Interviewer: The target is an HxlR family transcriptional regulator, with this sequence: MSVPSGSPPPPRGQVLSADCPSRRLLAGITSKWGVLVLVSLSHGPLRWSELLRAIGGISEKMLAQTLRAFEADGLVLREARPVVPPHVEYRLTGDGREVTDLLLPMVEWVQDHVGDVRAPSAGRDGGDGRGPARAEDSARPRPR

The starting minibinder is: SKKKKKEEEEIEKQIEEFFEEMWPEMKEFFKELGPSLEEGRKVFRKVFKKAGEWVVRKYERLQ

Modelled complex:
Amino acid sequence: MSVPSGSPPPPRGQVLSADCPSRRLLAGITSKWGVLVLVSLSHGPLRWSELLRAIGGISEKMLAQTLRAFEADGLVLREARPVVPPHVEYRLTGDGREVTDLLLPMVEWVQDHVGDVRAPSAGRDGGDGRGPARAEDSARPRPR
Amino acid sequence: SKKKKKEEEEIEKQIEEFFEEMWPEMKEFFKELGPSLEEGRKVFRKVFKKAGEWVVRKYERLQ
Repeated sequence: MSVPSGSPPPPRGQVLSADCPSRRLLAGITSKWGVLVLVSLSHGPLRWSELLRAIGGISEKMLAQTLRAFEADGLVLREARPVVPPHVEYRLTGDGREVTDLLLPMVEWVQDHVGDVRAPSAGRDGGDGRGPARAEDSARPRPR
Repeated sequence: SKKKKKEEEEIEKQIEEFFEEMWPEMKEFFKELGPSLEEGRKVFRKVFKKAGEWVVRKYERLQ
């Protein structure tokens, strides 16, 4: 059930304490993968495969976790398209756009100072796709 | 008011403490900046504080 009620809210001085939803939200939108997902969606709706390609190095598991968290927080909307074959698009909500706008100065600063801001490549290229194994070849894992 | 100012100071303190937890992960991303790493930290800190304030306001709206 997605309509929580009955519990008193925490005091404002505790809104960012451990295990609070607001702390998880802040961590998500300022994390490496969270920033990359939000920025990728800032240009318009994207399908799963487009996000996976745009964010080199992200695993399918990590992308799914990130999108699910952002959906739960009201930042991303998942829309199923009634076409054949059916596919899903993701887009920013109004709140998602607001928070992404706050992140853009950092993203722009990084772009100006490295010239080429890329997500790390995933290490699962060439053999891990559910379809043709040669569809993508820009993956690099981050060990450590 | 004094009550509102105290709440804002407490929230700012929590945001700053959380920034210190997050910076090591983002530091690895920013290390590719080489000599610009210190400037990158300042940029990220500023953005992190704005995002933290936004999150607090969003949580208040859901109440």

Designer: All structures and outcomes here are model predictions, untested by experiment.

Interviewer: The first step is E21D+V47Y. Binder Glu21 forms a salt bridge with target Arg23, and Val47 rests against target Leu103 and Met106. How is the variant predicted to fare against the starting design, our reference?

Designer: About equally, so the reference stays. The shorter Asp21 keeps the salt bridge, while Tyr47 trades Leu103 for target Pro105 and retains Met106. The larger ring seems to bring no net benefit.

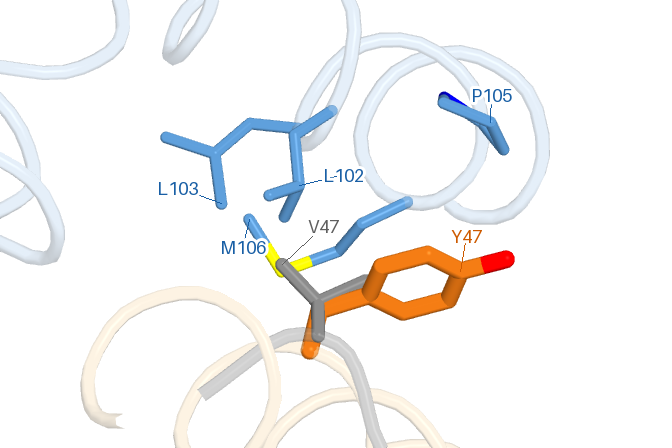
V47Y beside target Leu102, Leu103, Pro105 and Met106, with the old side chain gray, the new one orange and target residues blue. Only one of the repeated predictions is pictured each time, with dashes for its possible hydrogen bonds; only those that persist from model to model count as bonds in the text.

Interviewer: Next is F29L+F44S. Phe29 touches target Val110, and Phe44 lies against target Thr30 and Met106. Is the pair predicted to be deleterious to binding?

Designer: Yes, deleterious. Leu29 has no consistent contact, and Ser44 only grazes Met106. A small polar serine probably cannot replace the ring's hydrophobic surface, though either mutation could contribute.

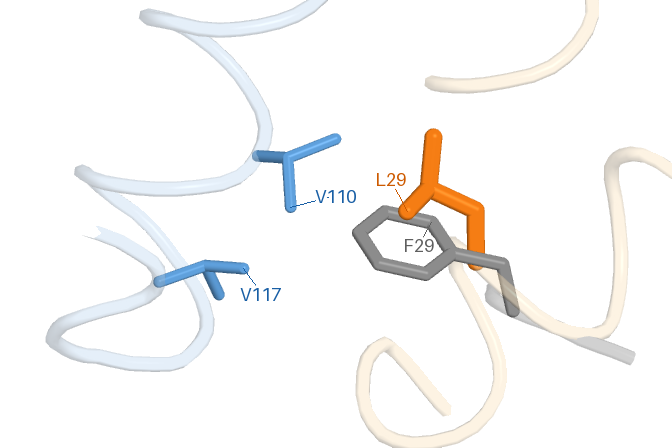
F29L with target Val110 and Val117.

Interviewer: Take E21K+L33V. Glu21 pairs with target Arg23, and Leu33 meets target Trp109, His113 and Val114. In the prediction, gain, loss or wash?

Designer: A wash. Val33 stays hydrophobic and exchanges Val114 for target Val110. Lys21 puts a positive charge near Arg23, so that salt bridge may matter little, or new contacts from binder Met26 and Phe29 may compensate.

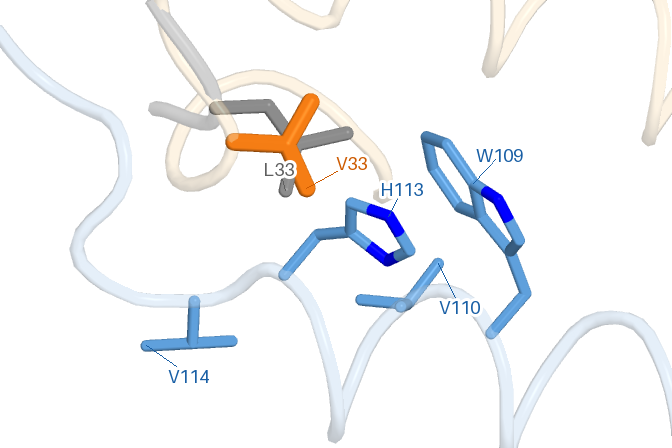
L33V with target Trp109, Val110, His113 and Val114.

Interviewer: In F44P+F48L, Phe44 starts against target Thr30 and Met106, and Phe48 against target Leu26 and Thr30. Tell me plainly whether this is expected to help or harm binding.

Designer: It harms it greatly. Pro44 keeps only Met106, and Leu48 only Thr30. Both rings are gone from this patch, and proline, lacking a backbone amide hydrogen, may also disturb the binder's second helix.

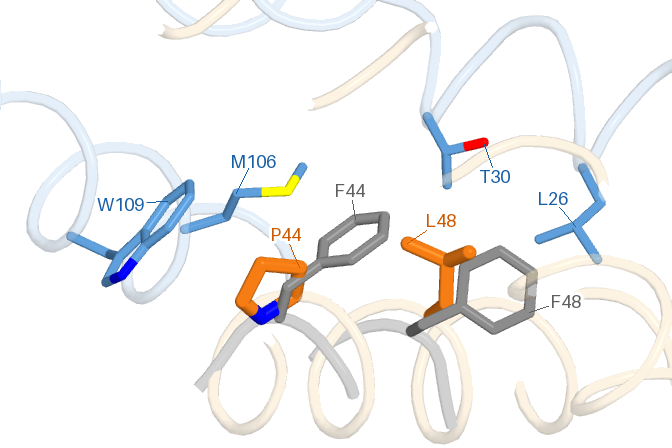
F44P+F48L with target Leu26, Thr30, Met106 and Trp109.

Interviewer: Now I11E+F48N. Ile11 brushes target Arg12, and Phe48 covers target Leu26 and Thr30. Does the modelled variant outperform the reference?

Designer: No, it underperforms. Glu11 gains a salt bridge with Arg12, but Asn48 hardly reaches either of the ring's partners. The new charge pair apparently cannot make up for the lost hydrophobic packing.

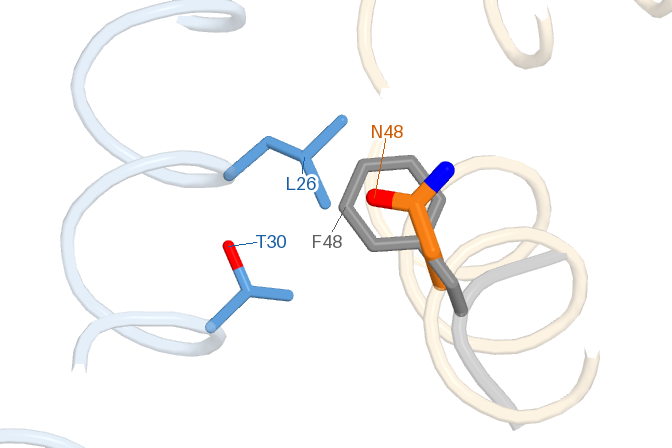
F48N with target Leu26 and Thr30.

Interviewer: E32D+E39D shortens two acidic side chains. Binder Glu32 skims target Val114, and Glu39 leans on target Trp109. How does it fare in the prediction?

Designer: About the same. Asp32 loses a marginal contact and Asp39 still meets Trp109. Both keep their charge, so little changes chemically.

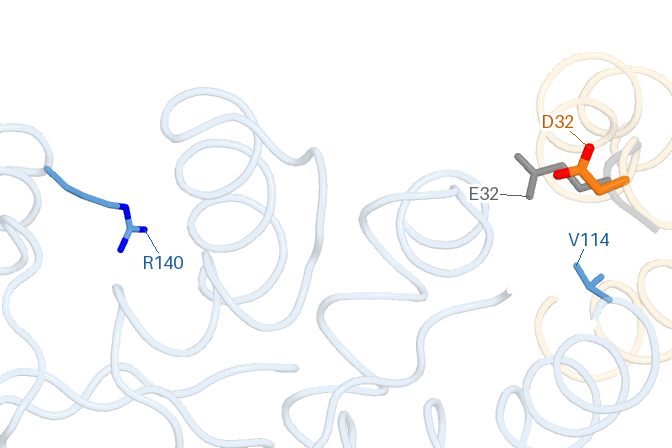
E32D with target Val114 and Arg140.

Interviewer: Then V47A+K58R. Val47 touches target Leu103 and Met106. Lys58 touches target Leu25, hydrogen bonds to the backbone of target Asp73 and pairs with target Asp95. Is this predicted to be deleterious?

Designer: No, it is advantageous, and becomes the reference. Ala47 keeps only Met106. Arg58 gives up Leu25 but retains both polar interactions and now also lies against Asp95. Its broad guanidinium group may suit that acidic site, though the gain cannot be assigned to either mutation alone.

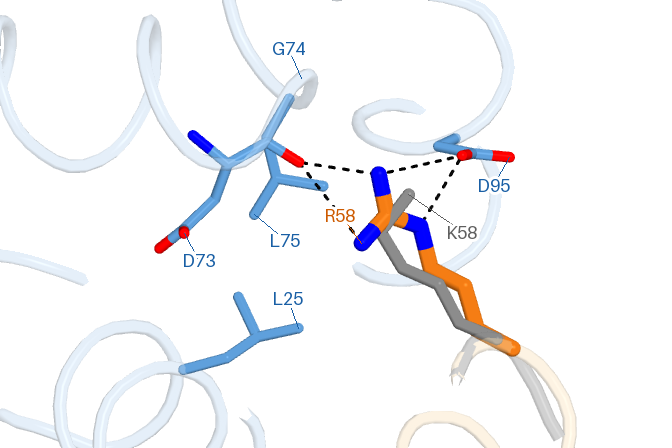
K58R with target Leu25, Asp73, Gly74, Leu75 and Asp95.

Interviewer: Consider E8G+F29M. In this reference, Glu8 forms a salt bridge with target Arg12, and Phe29 sits against target Lys32. Is it a predicted gain, loss or wash?

Designer: A wash. Gly8 is left with a faint touch on Arg12, suggesting that the bridge is dispensable. Flexible, hydrophobic Met29 preserves the contact with Lys32.

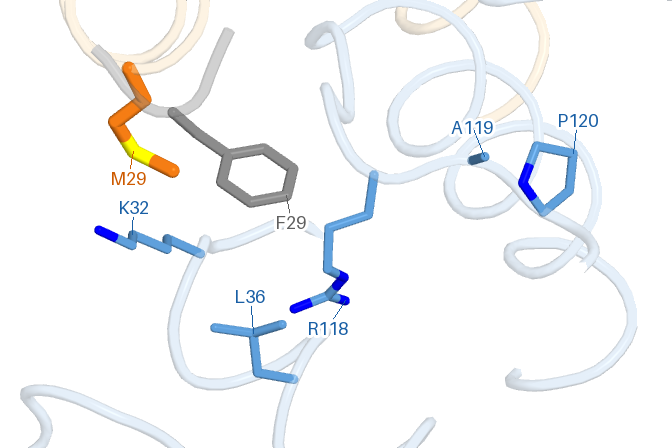
F29M with target Lys32, Leu36 and Arg118 to Pro120.

Interviewer: With E28Q+F29Y, Glu28 has no regular partner on the target, and Phe29 adjoins target Lys32. Does this help or harm predicted binding?

Designer: It harms it. Gln28 is likewise unengaged, and Tyr29 keeps Lys32 while adding target Ser31. Elsewhere, binder Phe44 shifts from target Thr30 to Val110, and Met26 leaves Lys32. The added hydroxyl may unsettle nearby packing, but the lost charge at 28 could also matter.

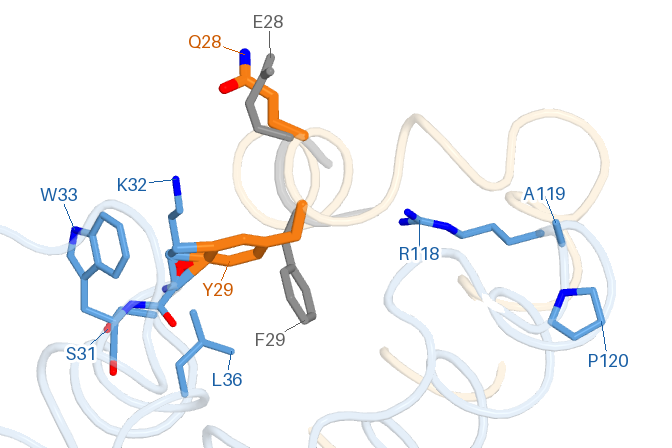
E28Q+F29Y with target Ser31, Lys32, Trp33 and Leu36.

Interviewer: What about I15F+F29L? Ile15 contacts target Leu16, and Phe29 contacts target Lys32. Is it expected to outperform the reference?

Designer: No, it underperforms. Both new residues keep those partners, although binder Met26 loses Lys32. The contacts do not really explain the decline.

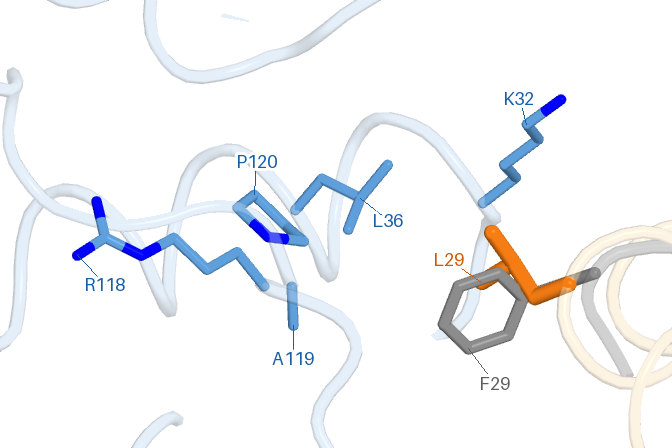
F29L with target Lys32, Leu36 and Arg118 to Pro120.

Interviewer: In E10F+V56F, Glu10 begins against target Gly13, and Val56 against target Val15 and Leu16. How does the prediction compare with the reference?

Designer: It fares worse. Neither phenylalanine settles onto the target, and binder Gln14 loses its hydrogen bond to the Leu16 backbone. The rings may be too bulky to sit against this target loop.

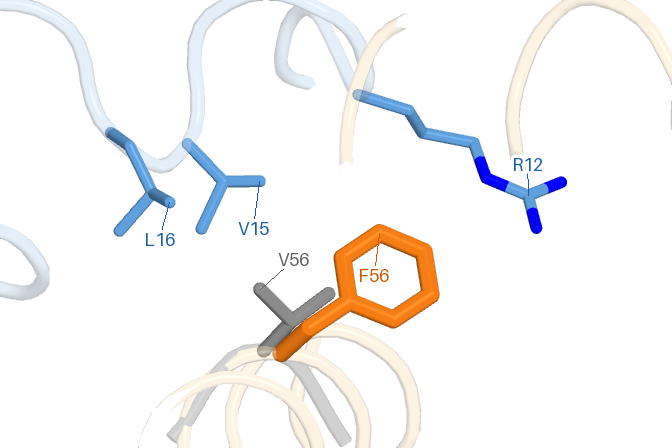
V56F with target Arg12, Val15 and Leu16.

Interviewer: Next, P35V+E39K. Pro35, in the loop between the binder's helices, makes no lasting target contact, and Glu39 touches target Trp109. Is this deleterious to modelled binding?

Designer: No, it is advantageous, and we carry it forward as the reference. Val35 reaches target Trp109 and His113, while Lys39 keeps Trp109. Backbone hydrogen bonds also appear, from binder Leu33 to target Gly115 and from binder Gly34 to target Gly115 and Asp116. Removing proline may free the loop to make them, and lysine may suit the aromatic ring, but their shares cannot be separated.

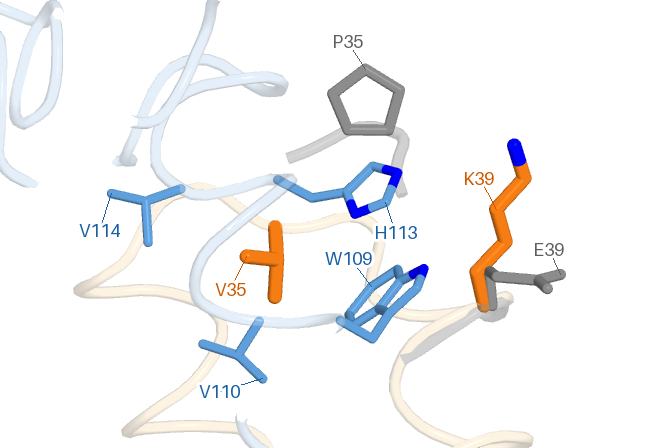
P35V+E39K, with the old binder laid onto the new pose, beside target Trp109, Val110, His113 and Val114.

Interviewer: Now E8V+E60N. Glu8 only brushes target Arg12 here, while Glu60 lies against it and forms a salt bridge. Predicted gain, loss or wash?

Designer: A wash. Val8 is out of contact, and Asn60 just grazes Arg12. That charge pair probably adds little, as is common where water competes for the charges.

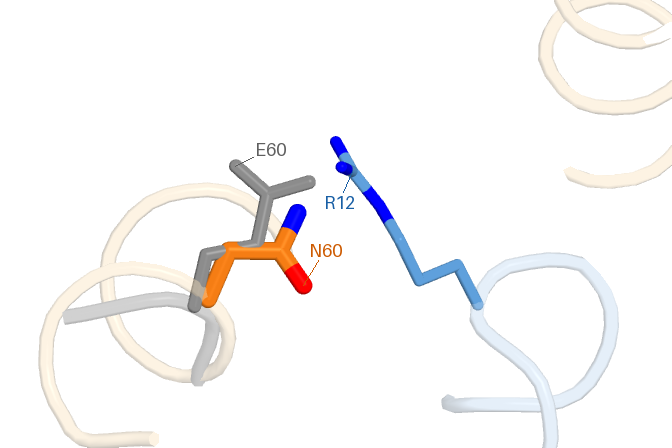
E60N with target Arg12.

Interviewer: Take F44S+V55F. Phe44 covers target Thr30 and Met106, and Val55 nestles against target Ser22, Leu25 and Leu26. Is this expected to help or harm binding?

Designer: It harms it. Phe55 keeps those partners and adds target Ile29, but Ser44 scarcely meets Met106. Every variant lacking Phe44 has declined, which points to that ring, although crowding at 55 remains possible.

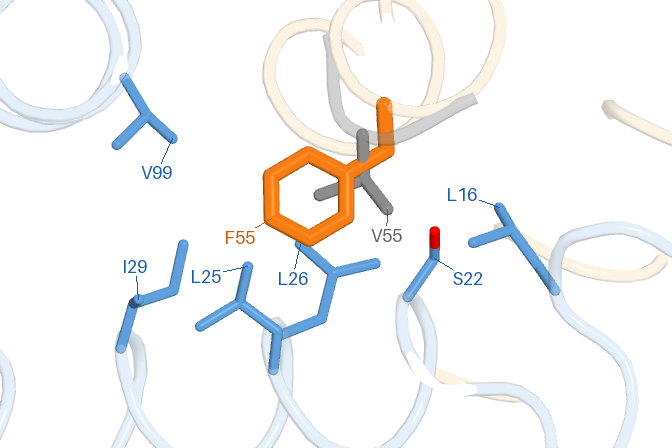
V55F with target Ser22, Leu25, Leu26 and Ile29.

Interviewer: In F18I+G40R, Phe18 spans target Arg23, Leu26 and Ala27, and Gly40 lies just within reach of target Trp109. Does the variant outperform the reference in predicted binding?

Designer: No, it underperforms by a wide margin. Ile18 touches Arg23 and target Leu16 but loses Leu26 and Ala27. Arg40 presses against Trp109, and binder Leu33 loses its backbone bond to target Gly115. Lost aromatic coverage, crowding at 40, or both could be responsible.

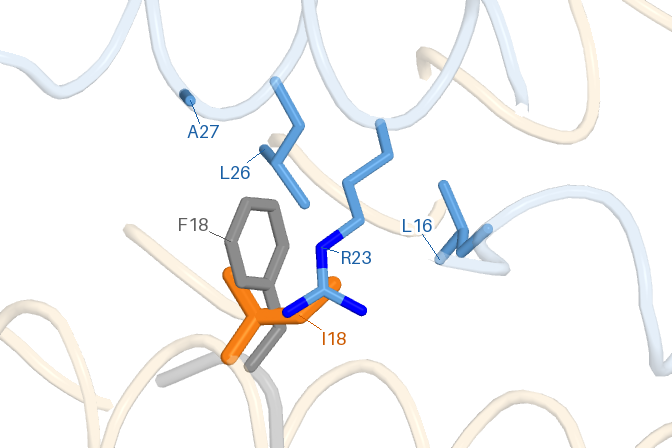
F18I with target Leu16, Arg23, Leu26 and Ala27.

Interviewer: Then F29T+E60A. Phe29 now touches target Lys32 and Leu36, and Glu60 pairs with target Arg12. How is this predicted to fare?

Designer: About equally, so the reference stays. Thr29 keeps only Lys32, and Ala60 is out of contact. Neither the ring at 29 nor the acid at 60 appears essential.

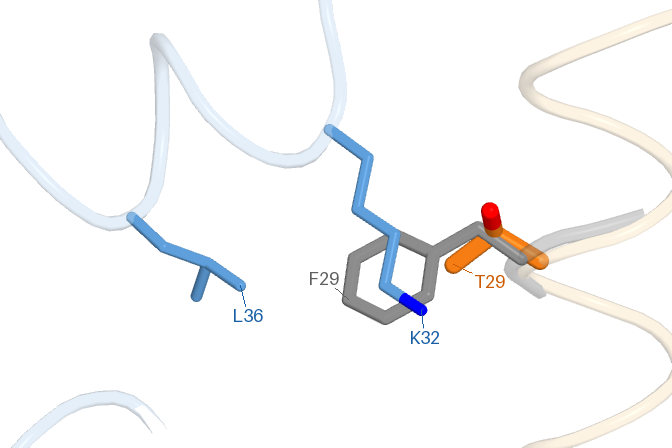
F29T with target Lys32 and Leu36.

Interviewer: Which design is best overall?

Designer: The one carrying P35V+E39K+V47A+K58R. It is predicted to bind far better than the start, with a confidently modelled interface. Its sequence is: SKKKKKEEEEIEKQIEEFFEEMWPEMKEFFKELGVSLEKGRKVFRKAFKKAGEWVVRRYERLQ

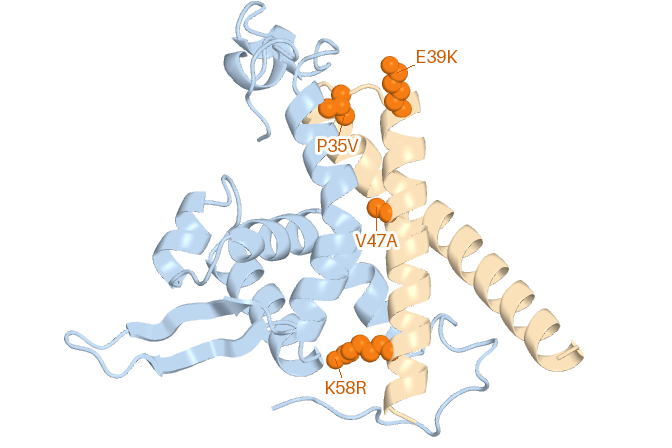
The final complex, with the target pale blue, the binder pale orange and side chains that differ from the start as orange spheres.

Interviewer: What does this target want from a binder?

Designer: The predictions favor a hydrophobic center, with binder Phe18, Phe44 and Phe48 covering target Leu26, Ala27, Thr30 and Met106. Each was replaced only alongside another mutation, but every such variant declined. Nearby, alanine is enough at 47. Binder Trp54 lies across target Val99 and Leu102 and hydrogen bonds to Glu98, though no step probes it.

At one end, the predictions favor Arg58 facing target Asp95 and the Asp73 backbone, with compact valines at 55 and 56. At the other, they favor Val35 and Lys39 against target Trp109, and a binder loop that can hydrogen bond to the target backbone around Gly115 and Asp116.

The acids at binder positions 8, 21 and 60 look negotiable. Position 29 accepts methionine or threonine, although variants with leucine or tyrosine there fared worse. The predictions argue against shrinking the central rings or making them polar, against proline at 44, and, less clearly, against added bulk at 10, 15, 40, 55 and 56.